The target is a HIT domain-containing protein from Nocardia.

Target sequence: MSPVVHAGDLVLVTHRPADGEWARPGYLFVEPRRHVATLDLLDDAEMVAFARAVRSSMSVLRRVLEPAHVFTFVAGLSVAGVHLHQHIFTRPAGTARDVAWHDADFPGAPRIPASELDALCAELAAVWSADQ

Starting nanobody (both chains are numbered sequentially): QVQLQESGGGLVQPGGSLRLSCAASGFTLSDYNNYWVRQAPEKGLEWVSTIRKYDGSTYYKDSVKGRFTVSRDNAKNTLYLQMNSLKPEDAAQYYCATRLGYEKGRLYRGQGTQVTVSS

This is the structural model for those sequences.
């Protein structure tokens, strides 16, 4: 189950779940609550809420994890379950220059024990709420 | 050597107060964000409070807002958690923690101090 960072009326923000004993900290998803396949299908209210959630996701990641960069993308429909996700993830300082910008799982990428993931997500949520 | 040492836990009645301390050595607390986290038996680690490096901005889990206050004494290199209006659900092992070094997402924490709330 993906930990929730923000549950808005129109959008949901979650953290990438742990993989076994480890988690990659600072990888968020923004998705609409309505089942929508692609970004261009959002209505105006959804688009505003979505964009604000992306902005807030980047901000809380910078404040909590202090990464060198925060990257974001919307991937195609090759992922199972045709539902819109905006990926927002951190790049740590000192990452080798030849690591592709979208590669969050490179060999030296930061990881935390899975048991710490819920605490990280609760902190992100609290910082999110305070910024509103 | 980097070390965090918590103290000040104990037994208190519901509605009572406790002040936890966390002495740091081997590094300067105010160069990092500092945290209080807690763990009850057979439960996961729970975030309680953050105090930010430098400016000292504070954040709290909703269930402790207004009852708990985190503070830092930079001269003593010590973090505090003032806990008022304690409830049975606050009973846990409390740890101070910080995110050090290259692994900025990972918590470095001390041994903890036990808080017990009973009538």
């Amino acid at each position: 189950m993906s930990p929730v960072v923000h549950a808005g009326d129109l959008v949901l923000v979650t953290h990438r779940p742990a993989d076994g004993e480890w988690a990659r900290p600072g990888y968020l998803f923004v998705e609409p609550r309505r089942h929508v396949a692609t970004l261009d299908l959002l209505d105006d209210a959804e688009m505003v809420a979505f964009a604000r959630a992306v902005r807030s996701s980047m901000s809380v990641l910078r404040r909590v994890l202090e990464p060198a960069h925060v990257f974001t993308f919307v991937a195609g429909l090759s992922v199972a379950g045709v539902h819109l996700h905006q990926h927002i993830f951190t790049r740590p300082a000192g990452t080798a220059r030849d690591v592709a910008w979208h590669d969050a799982d490179f060999p030296g990428a930061p990881r935390i024990p899975a048991s710490e993931l819920d605490a990280l997500c609760a902190e992100l949520a609290a910082v999110w709420s305070a910024d509103q | 050597q980097v070390q965090l040492q918590e103290s000040g836990g104990g037994l208190v009645q519901p509605g009572g107060s406790l002040r936890l301390s966390c002495a740091a050595s081997g590094f300067t607390l105010s160069d990092y964000n500092n945290y209080w986290v807690r763990q009850a038996p057979e439960k996961g680690l729970e975030w309680v409070s953050t105090i930010r490096k430098y400016d000292g901005s504070t954040y709290y889990k909703d269930s402790v807002k207004g009852r708990f206050t985190v503070s830092r004494d930079n001269a003593k290199n010590t973090l505090y958690l003032q806990m008022n209006s304690l409830k049975p659900e606050d009973a846990a092992q409390y740890y101070c923690a910080t995110r050090l070094g290259y692994e900025k997402g990972r918590l470095y924490r001390g041994q903890g101090t036990q808080v017990t709330v009973s009538s």

All structures and binding changes here are computed predictions rather than measurements.

Q: The nanobody's Arg99, in CDR3, forms a salt bridge with the target's Glu123. Tighter or looser binding after R99L?

A: Looser, by prediction, so the starting design remains the incumbent, our best so far. The variant has no reliable bound structure. Leucine cannot pair with a carboxylate, which makes the missing salt bridge a likely cause.

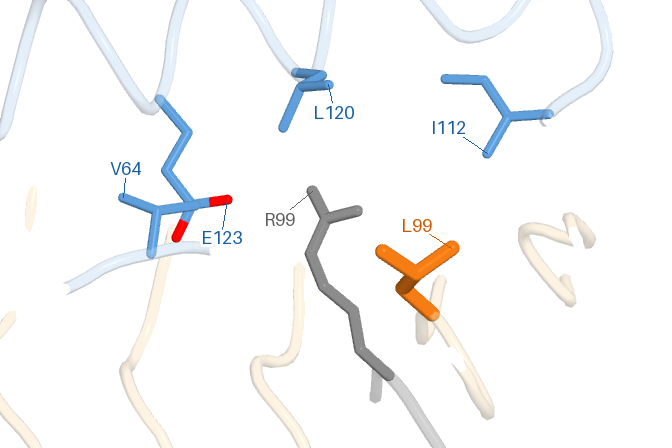
R99L, with the old side chain in gray, the new one in orange, and target residues Val64, Ile112, Leu120 and Glu123 in blue. Each close-up shows one of several predicted models, with close polar atoms joined by dashes; the text goes by what most predictions agree on, which may be fewer bonds.

Q: Asn33, in the binder's CDR1, only grazes the target's Arg63 and Val64. What's the binding verdict on N33H?

A: Favorable: stronger predicted binding, and N33H joins the incumbent. His33 hydrogen bonds to the target's Glu66 and to the backbone of its Arg63. Histidine reaches a little farther than asparagine, and its ring nitrogens seem well placed to serve both partners.

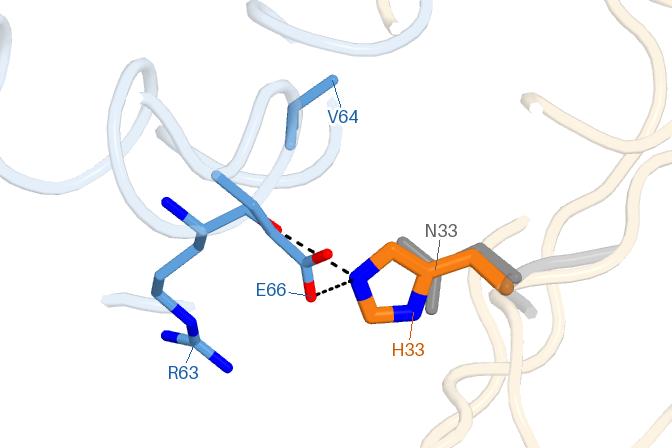
N33H beside target residues Arg63, Val64 and Glu66.

Q: Leu107, in CDR3, rests against the target's Glu116 and hydrogen bonds to it through its own backbone. Is L107F a help, a hindrance, or neither for binding?

A: A major hindrance in the prediction, and leucine stays. No convincing complex emerges. Phenylalanine offers the same backbone, but its broad, rigid ring may not fit while that backbone stays within bonding distance.

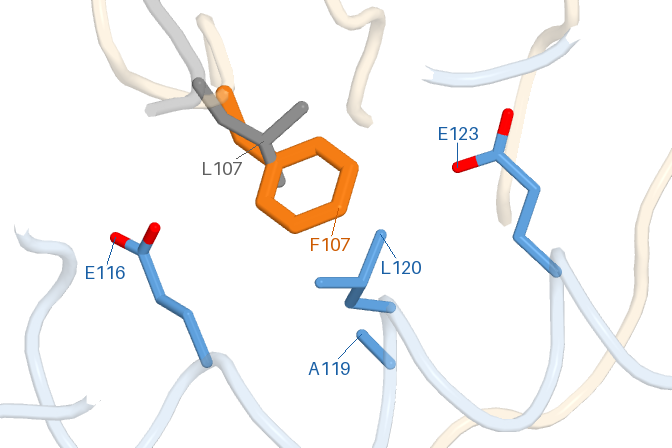
L107F with the target's Glu116, Ala119, Leu120 and Glu123.

Q: Back to the binder's Arg99 and its salt bridge to target Glu123. If the R99H variant were built, would it beat the incumbent at binding?

A: Probably not; it is predicted to fall far short. As with leucine, the binder cannot be placed with confidence. Histidine is polar, but shorter than arginine and mostly uncharged at neutral pH, so the two replacements suggest that this position needs reach and a positive charge.

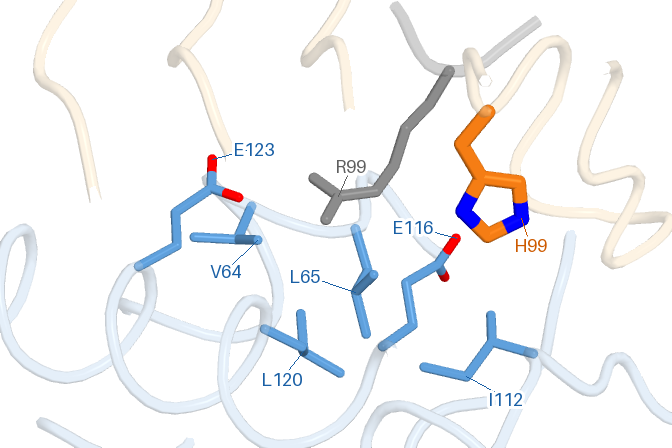
R99H among target residues including Val64, Leu65, Leu120 and Glu123.

Q: Thr50, in CDR2, hydrogen bonds to the same target Glu123. Tighter or looser binding after T50H?

A: Much looser, as modelled, and the replacement is dropped. There is no trustworthy pose to inspect. The binder's Tyr35, Trp47 and Arg99 also gather around this glutamate, so there may be room for a small hydroxyl side chain but not for another ring.

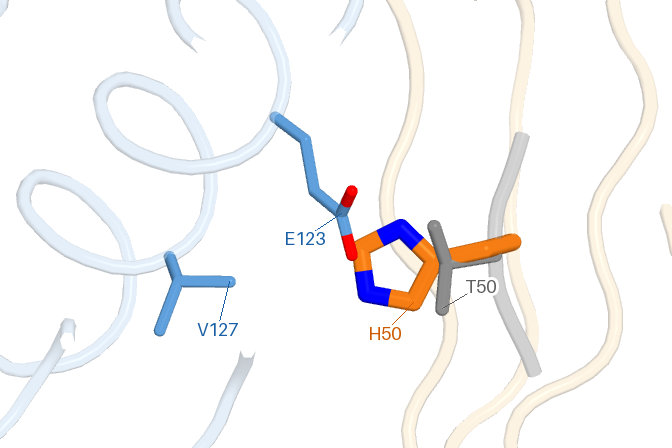
T50H next to the target's Glu123 and Val127.

Q: Tyr32, in CDR1, makes no lasting contact with the target. What's the verdict on Y32H?

A: Indifferent: no real change in predicted binding, so the incumbent keeps its tyrosine. His32 finds no consistent partner either. Being next in sequence to an interface residue need not put a side chain in the interface.

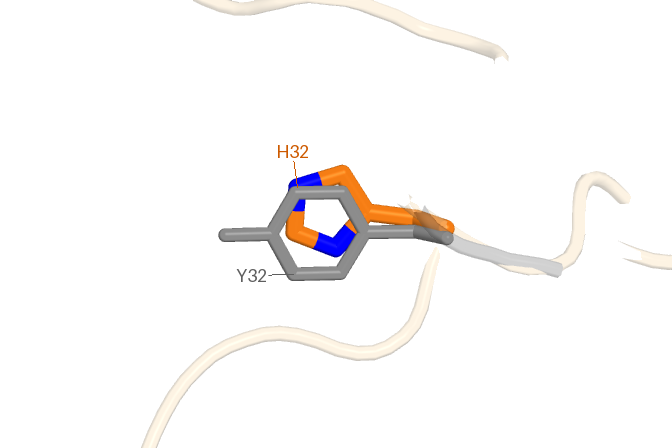
Y32H, with no target residue near enough to draw.

Q: Lys104, in CDR3, makes a salt bridge with the target's Glu66. Would you call K104E a help, a hindrance, or neither?

A: A hindrance to predicted binding, and it is not kept. Glu104 holds on to nothing on the target, and the binder's Tyr102 also loses its contact with target Ala93. A negative charge near the target's glutamate may push this part of the loop away.

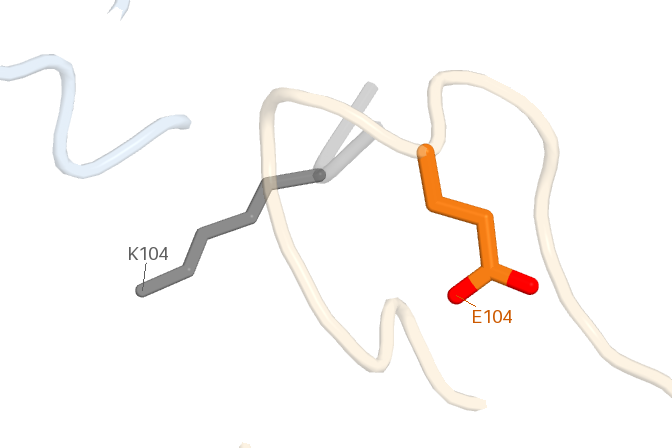
K104E, with the old binder laid onto the new pose and no target residue close enough to show.

Q: Tyr59, in CDR2, hydrogen bonds to the target's Arg63 while lying against its Val127 and Ala130. Would a Y59F variant outdo the incumbent?

A: Probably not; its computed binding falls short. Phe59 keeps both nonpolar contacts and adds target Ala126, but the hydrogen bond is gone. This step removes only a hydroxyl, so that group appears to contribute something the extra packing cannot replace.

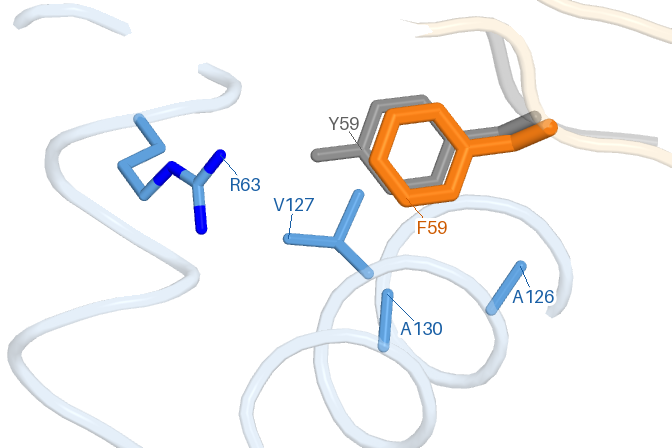
Y59F with target residues Arg63, Ala126, Val127 and Ala130.

Q: The binder's Leu107 still leans on target Glu116 and makes its backbone hydrogen bond there. Tighter or looser after L107M?

A: Looser, the prediction says. Met107 merely brushes the target's Glu116 and Glu123, and the backbone bond disappears. With both a ring and a flexible chain faring worse, leucine's compact, branched shape may be what seats this stretch of backbone.

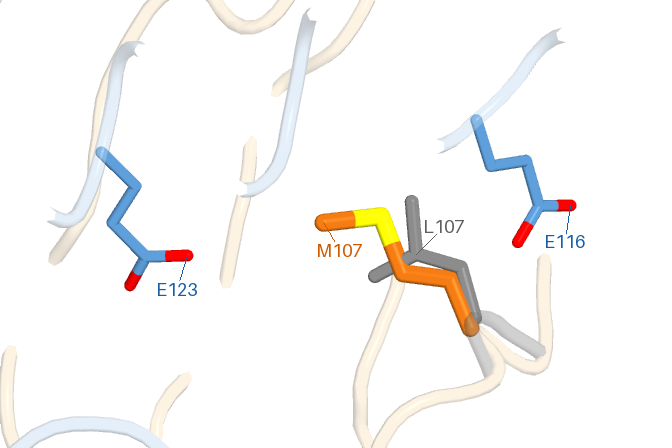
L107M near the target's Glu116 and Glu123.

Q: Tyr54, in CDR2, makes only glancing contact with the target's Glu66. What's the binding verdict on Y54D?

A: Very favorable: much stronger predicted binding, and the incumbent now carries N33H and Y54D. The contacts do not explain it. Asp54 has no stable partner on the target, and the contact between binder Tyr102 and target Ala93 is lost. An effect on loop shape or long-range electrostatics is possible, but that is a guess.

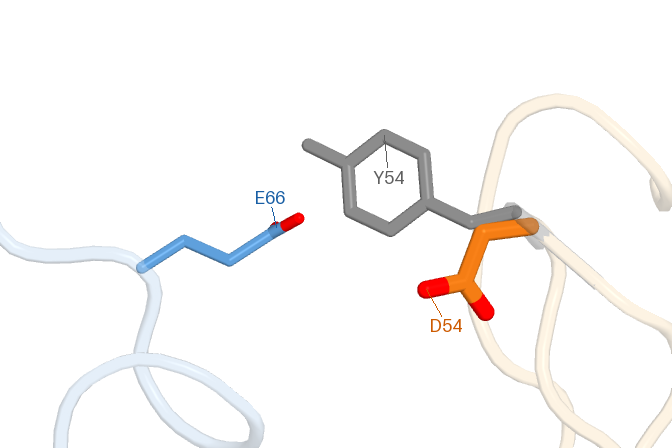
Y54D with the target's Glu66.

Q: Arg106, in CDR3, sits against the target's Trp22, close to the like charge of target Arg111. Does R106W help binding, hinder it, or neither?

A: It is predicted to hinder, so arginine stays. Trp106 settles against target Pro113, and the binder's Arg109 gains a salt bridge with target Glu116. Removing a repulsion and adding an ion pair both sound useful, so the cause is unclear. Perhaps arginine's contact with the aromatic ring is worth more.

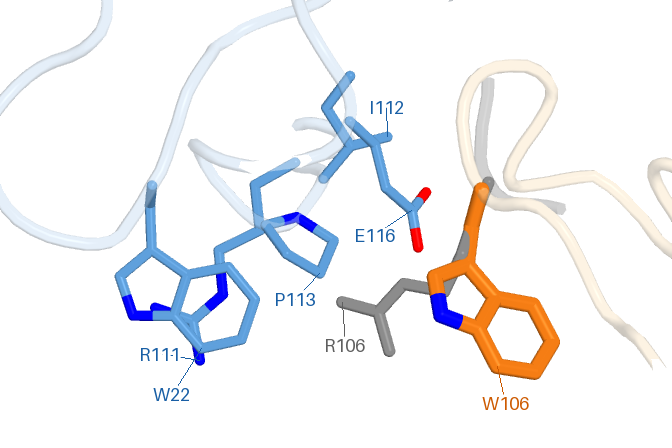
R106W among target residues Trp22, Arg111, Ile112, Pro113 and Glu116.

Q: Arg52, in CDR2, lies along the target's Arg63 and hydrogen bonds to its backbone, bringing two positive charges together. If R52G were built, would it beat the incumbent?

A: Probably not; it is expected to bind more weakly. Gly52 has no persistent contact with the target, although the binder's Lys53 gains packing against target Glu66. Removing the side chain relieves the repulsion, but probably leaves a gap and a floppier loop.

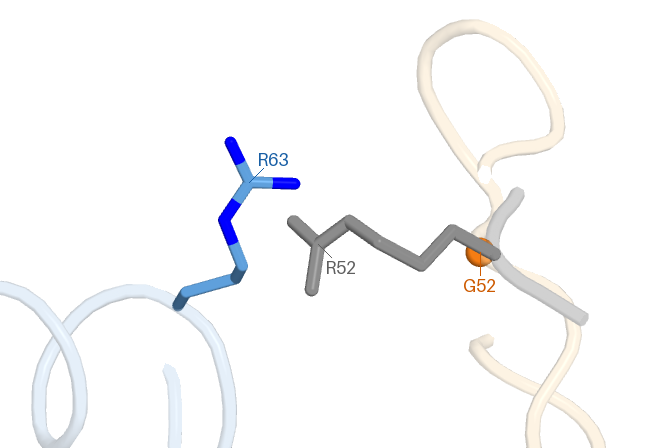
R52G beside the target's Arg63.

Q: Take the same binder Arg52, with its backbone bond, packing and like charge at target Arg63. Tighter or looser binding after R52F?

A: Tighter, by prediction, and R52F is carried forward. Phe52 presses against the target's Arg63 and Val127. The binder's Asp55 now forms a salt bridge with that arginine, its Ser57 hydrogen bonds to it, and its Thr50 gains packing on target Glu123. Unlike glycine, phenylalanine removes the charge while filling the space, which plausibly lets the target's arginine settle among better partners.

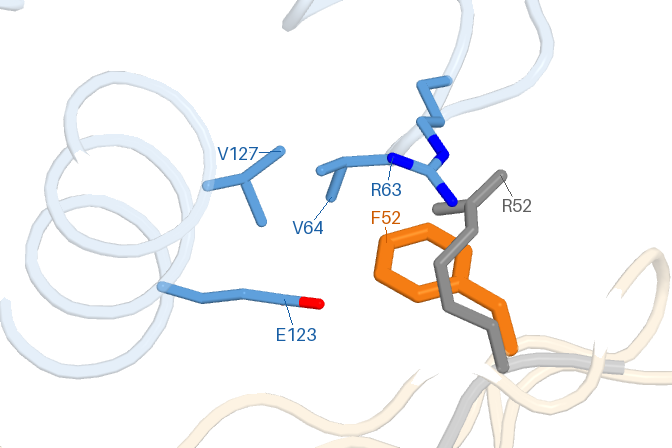
R52F with target residues Arg63, Val64, Glu123 and Val127.

Q: The incumbent's His33 hydrogen bonds to the backbone of target Arg63 and now nestles against target Val64 and Glu66. What's the verdict on H33Y?

A: Strongly unfavorable: far weaker predicted binding, so histidine stays. Tyr33 keeps the backbone bond and touches target Arg63 and Val64, but no longer Glu66. Binder Ser57 loses its bond to target Arg63, and binder Leu107 its packing on target Glu116. The larger ring may nudge the whole interface out of register.

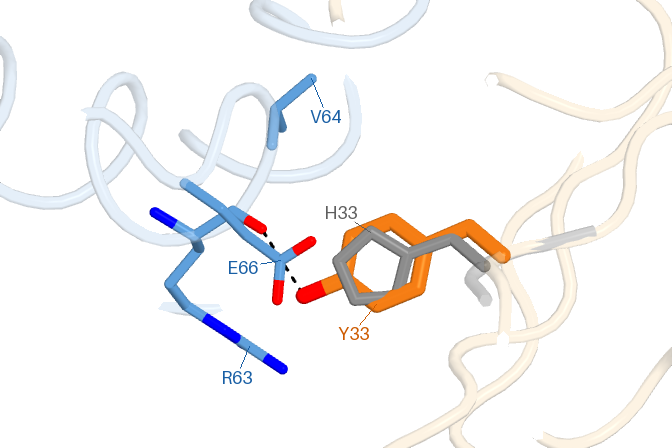
H33Y next to the target's Arg63, Val64 and Glu66.

Q: In the current incumbent, the binder's Lys104 no longer pairs with target Glu66 and only skims target Pro25 and Pro110. Is K104P a help, a hindrance, or neither?

A: Neither, really: predicted binding is about even, and lysine is retained. Pro104 tucks against the target's Pro92 and Pro110 without clear benefit. The positive charge looks dispensable in this design, hinting that K104E suffers at least partly from the negative charge it adds.

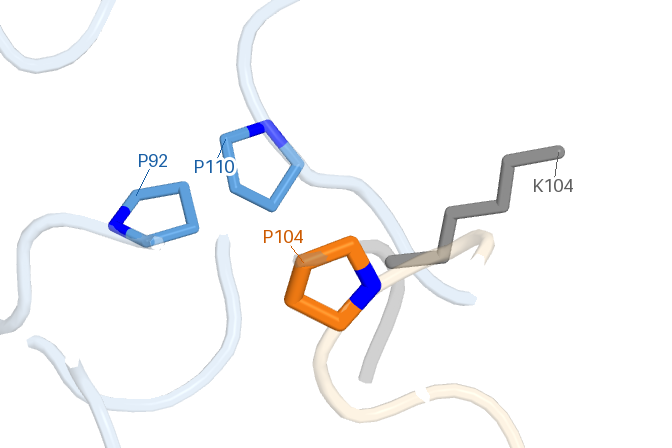
K104P with the target's Pro92 and Pro110.

The best design overall carries N33H, R52F and Y54D. It is predicted to bind far better than the start, with a confidently modelled interface.

Final sequence: QVQLQESGGGLVQPGGSLRLSCAASGFTLSDYHNYWVRQAPEKGLEWVSTIFKDDGSTYYKDSVKGRFTVSRDNAKNTLYLQMNSLKPEDAAQYYCATRLGYEKGRLYRGQGTQVTVSS

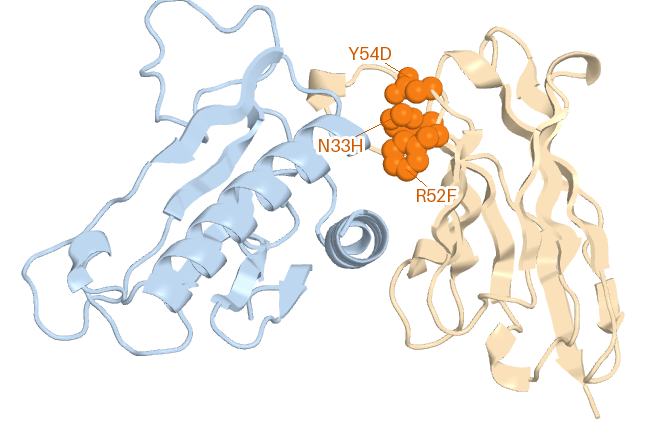
The final complex, with the target in pale blue, the binder in pale orange and the side chains that differ from the start as orange spheres.

So what does this target want? The predictions favor a binder built around two charged residues on the target's helices, Glu123 and Arg63. The glutamate takes a salt bridge from the binder's Arg99 and hydrogen bonds from its Tyr35 and Thr50, with a long, positive side chain preferred at 99 and a small, polar one at 50. Framework Trp47 covers the same helix, though neither it nor Tyr35 is varied here.

Around the target's Arg63, the predictions favor an uncharged aromatic ring at binder position 52, a tyrosine with its hydroxyl at 59, and histidine over asparagine or tyrosine at 33. The binder's Asp55 and Ser57 supply further polar partners. Elsewhere, binder Lys53 pairs with target Glu66, and leucine at binder position 107 supports a backbone bond to target Glu116. Aspartate is strongly preferred to tyrosine at binder position 54, for reasons the contacts leave open.

The predictions argue against larger rings at binder positions 33, 50 and 107, methionine at 107, tryptophan at 106, a negative charge at 104, giving up arginine at 99, and easing the repulsion at 52 by leaving its space empty.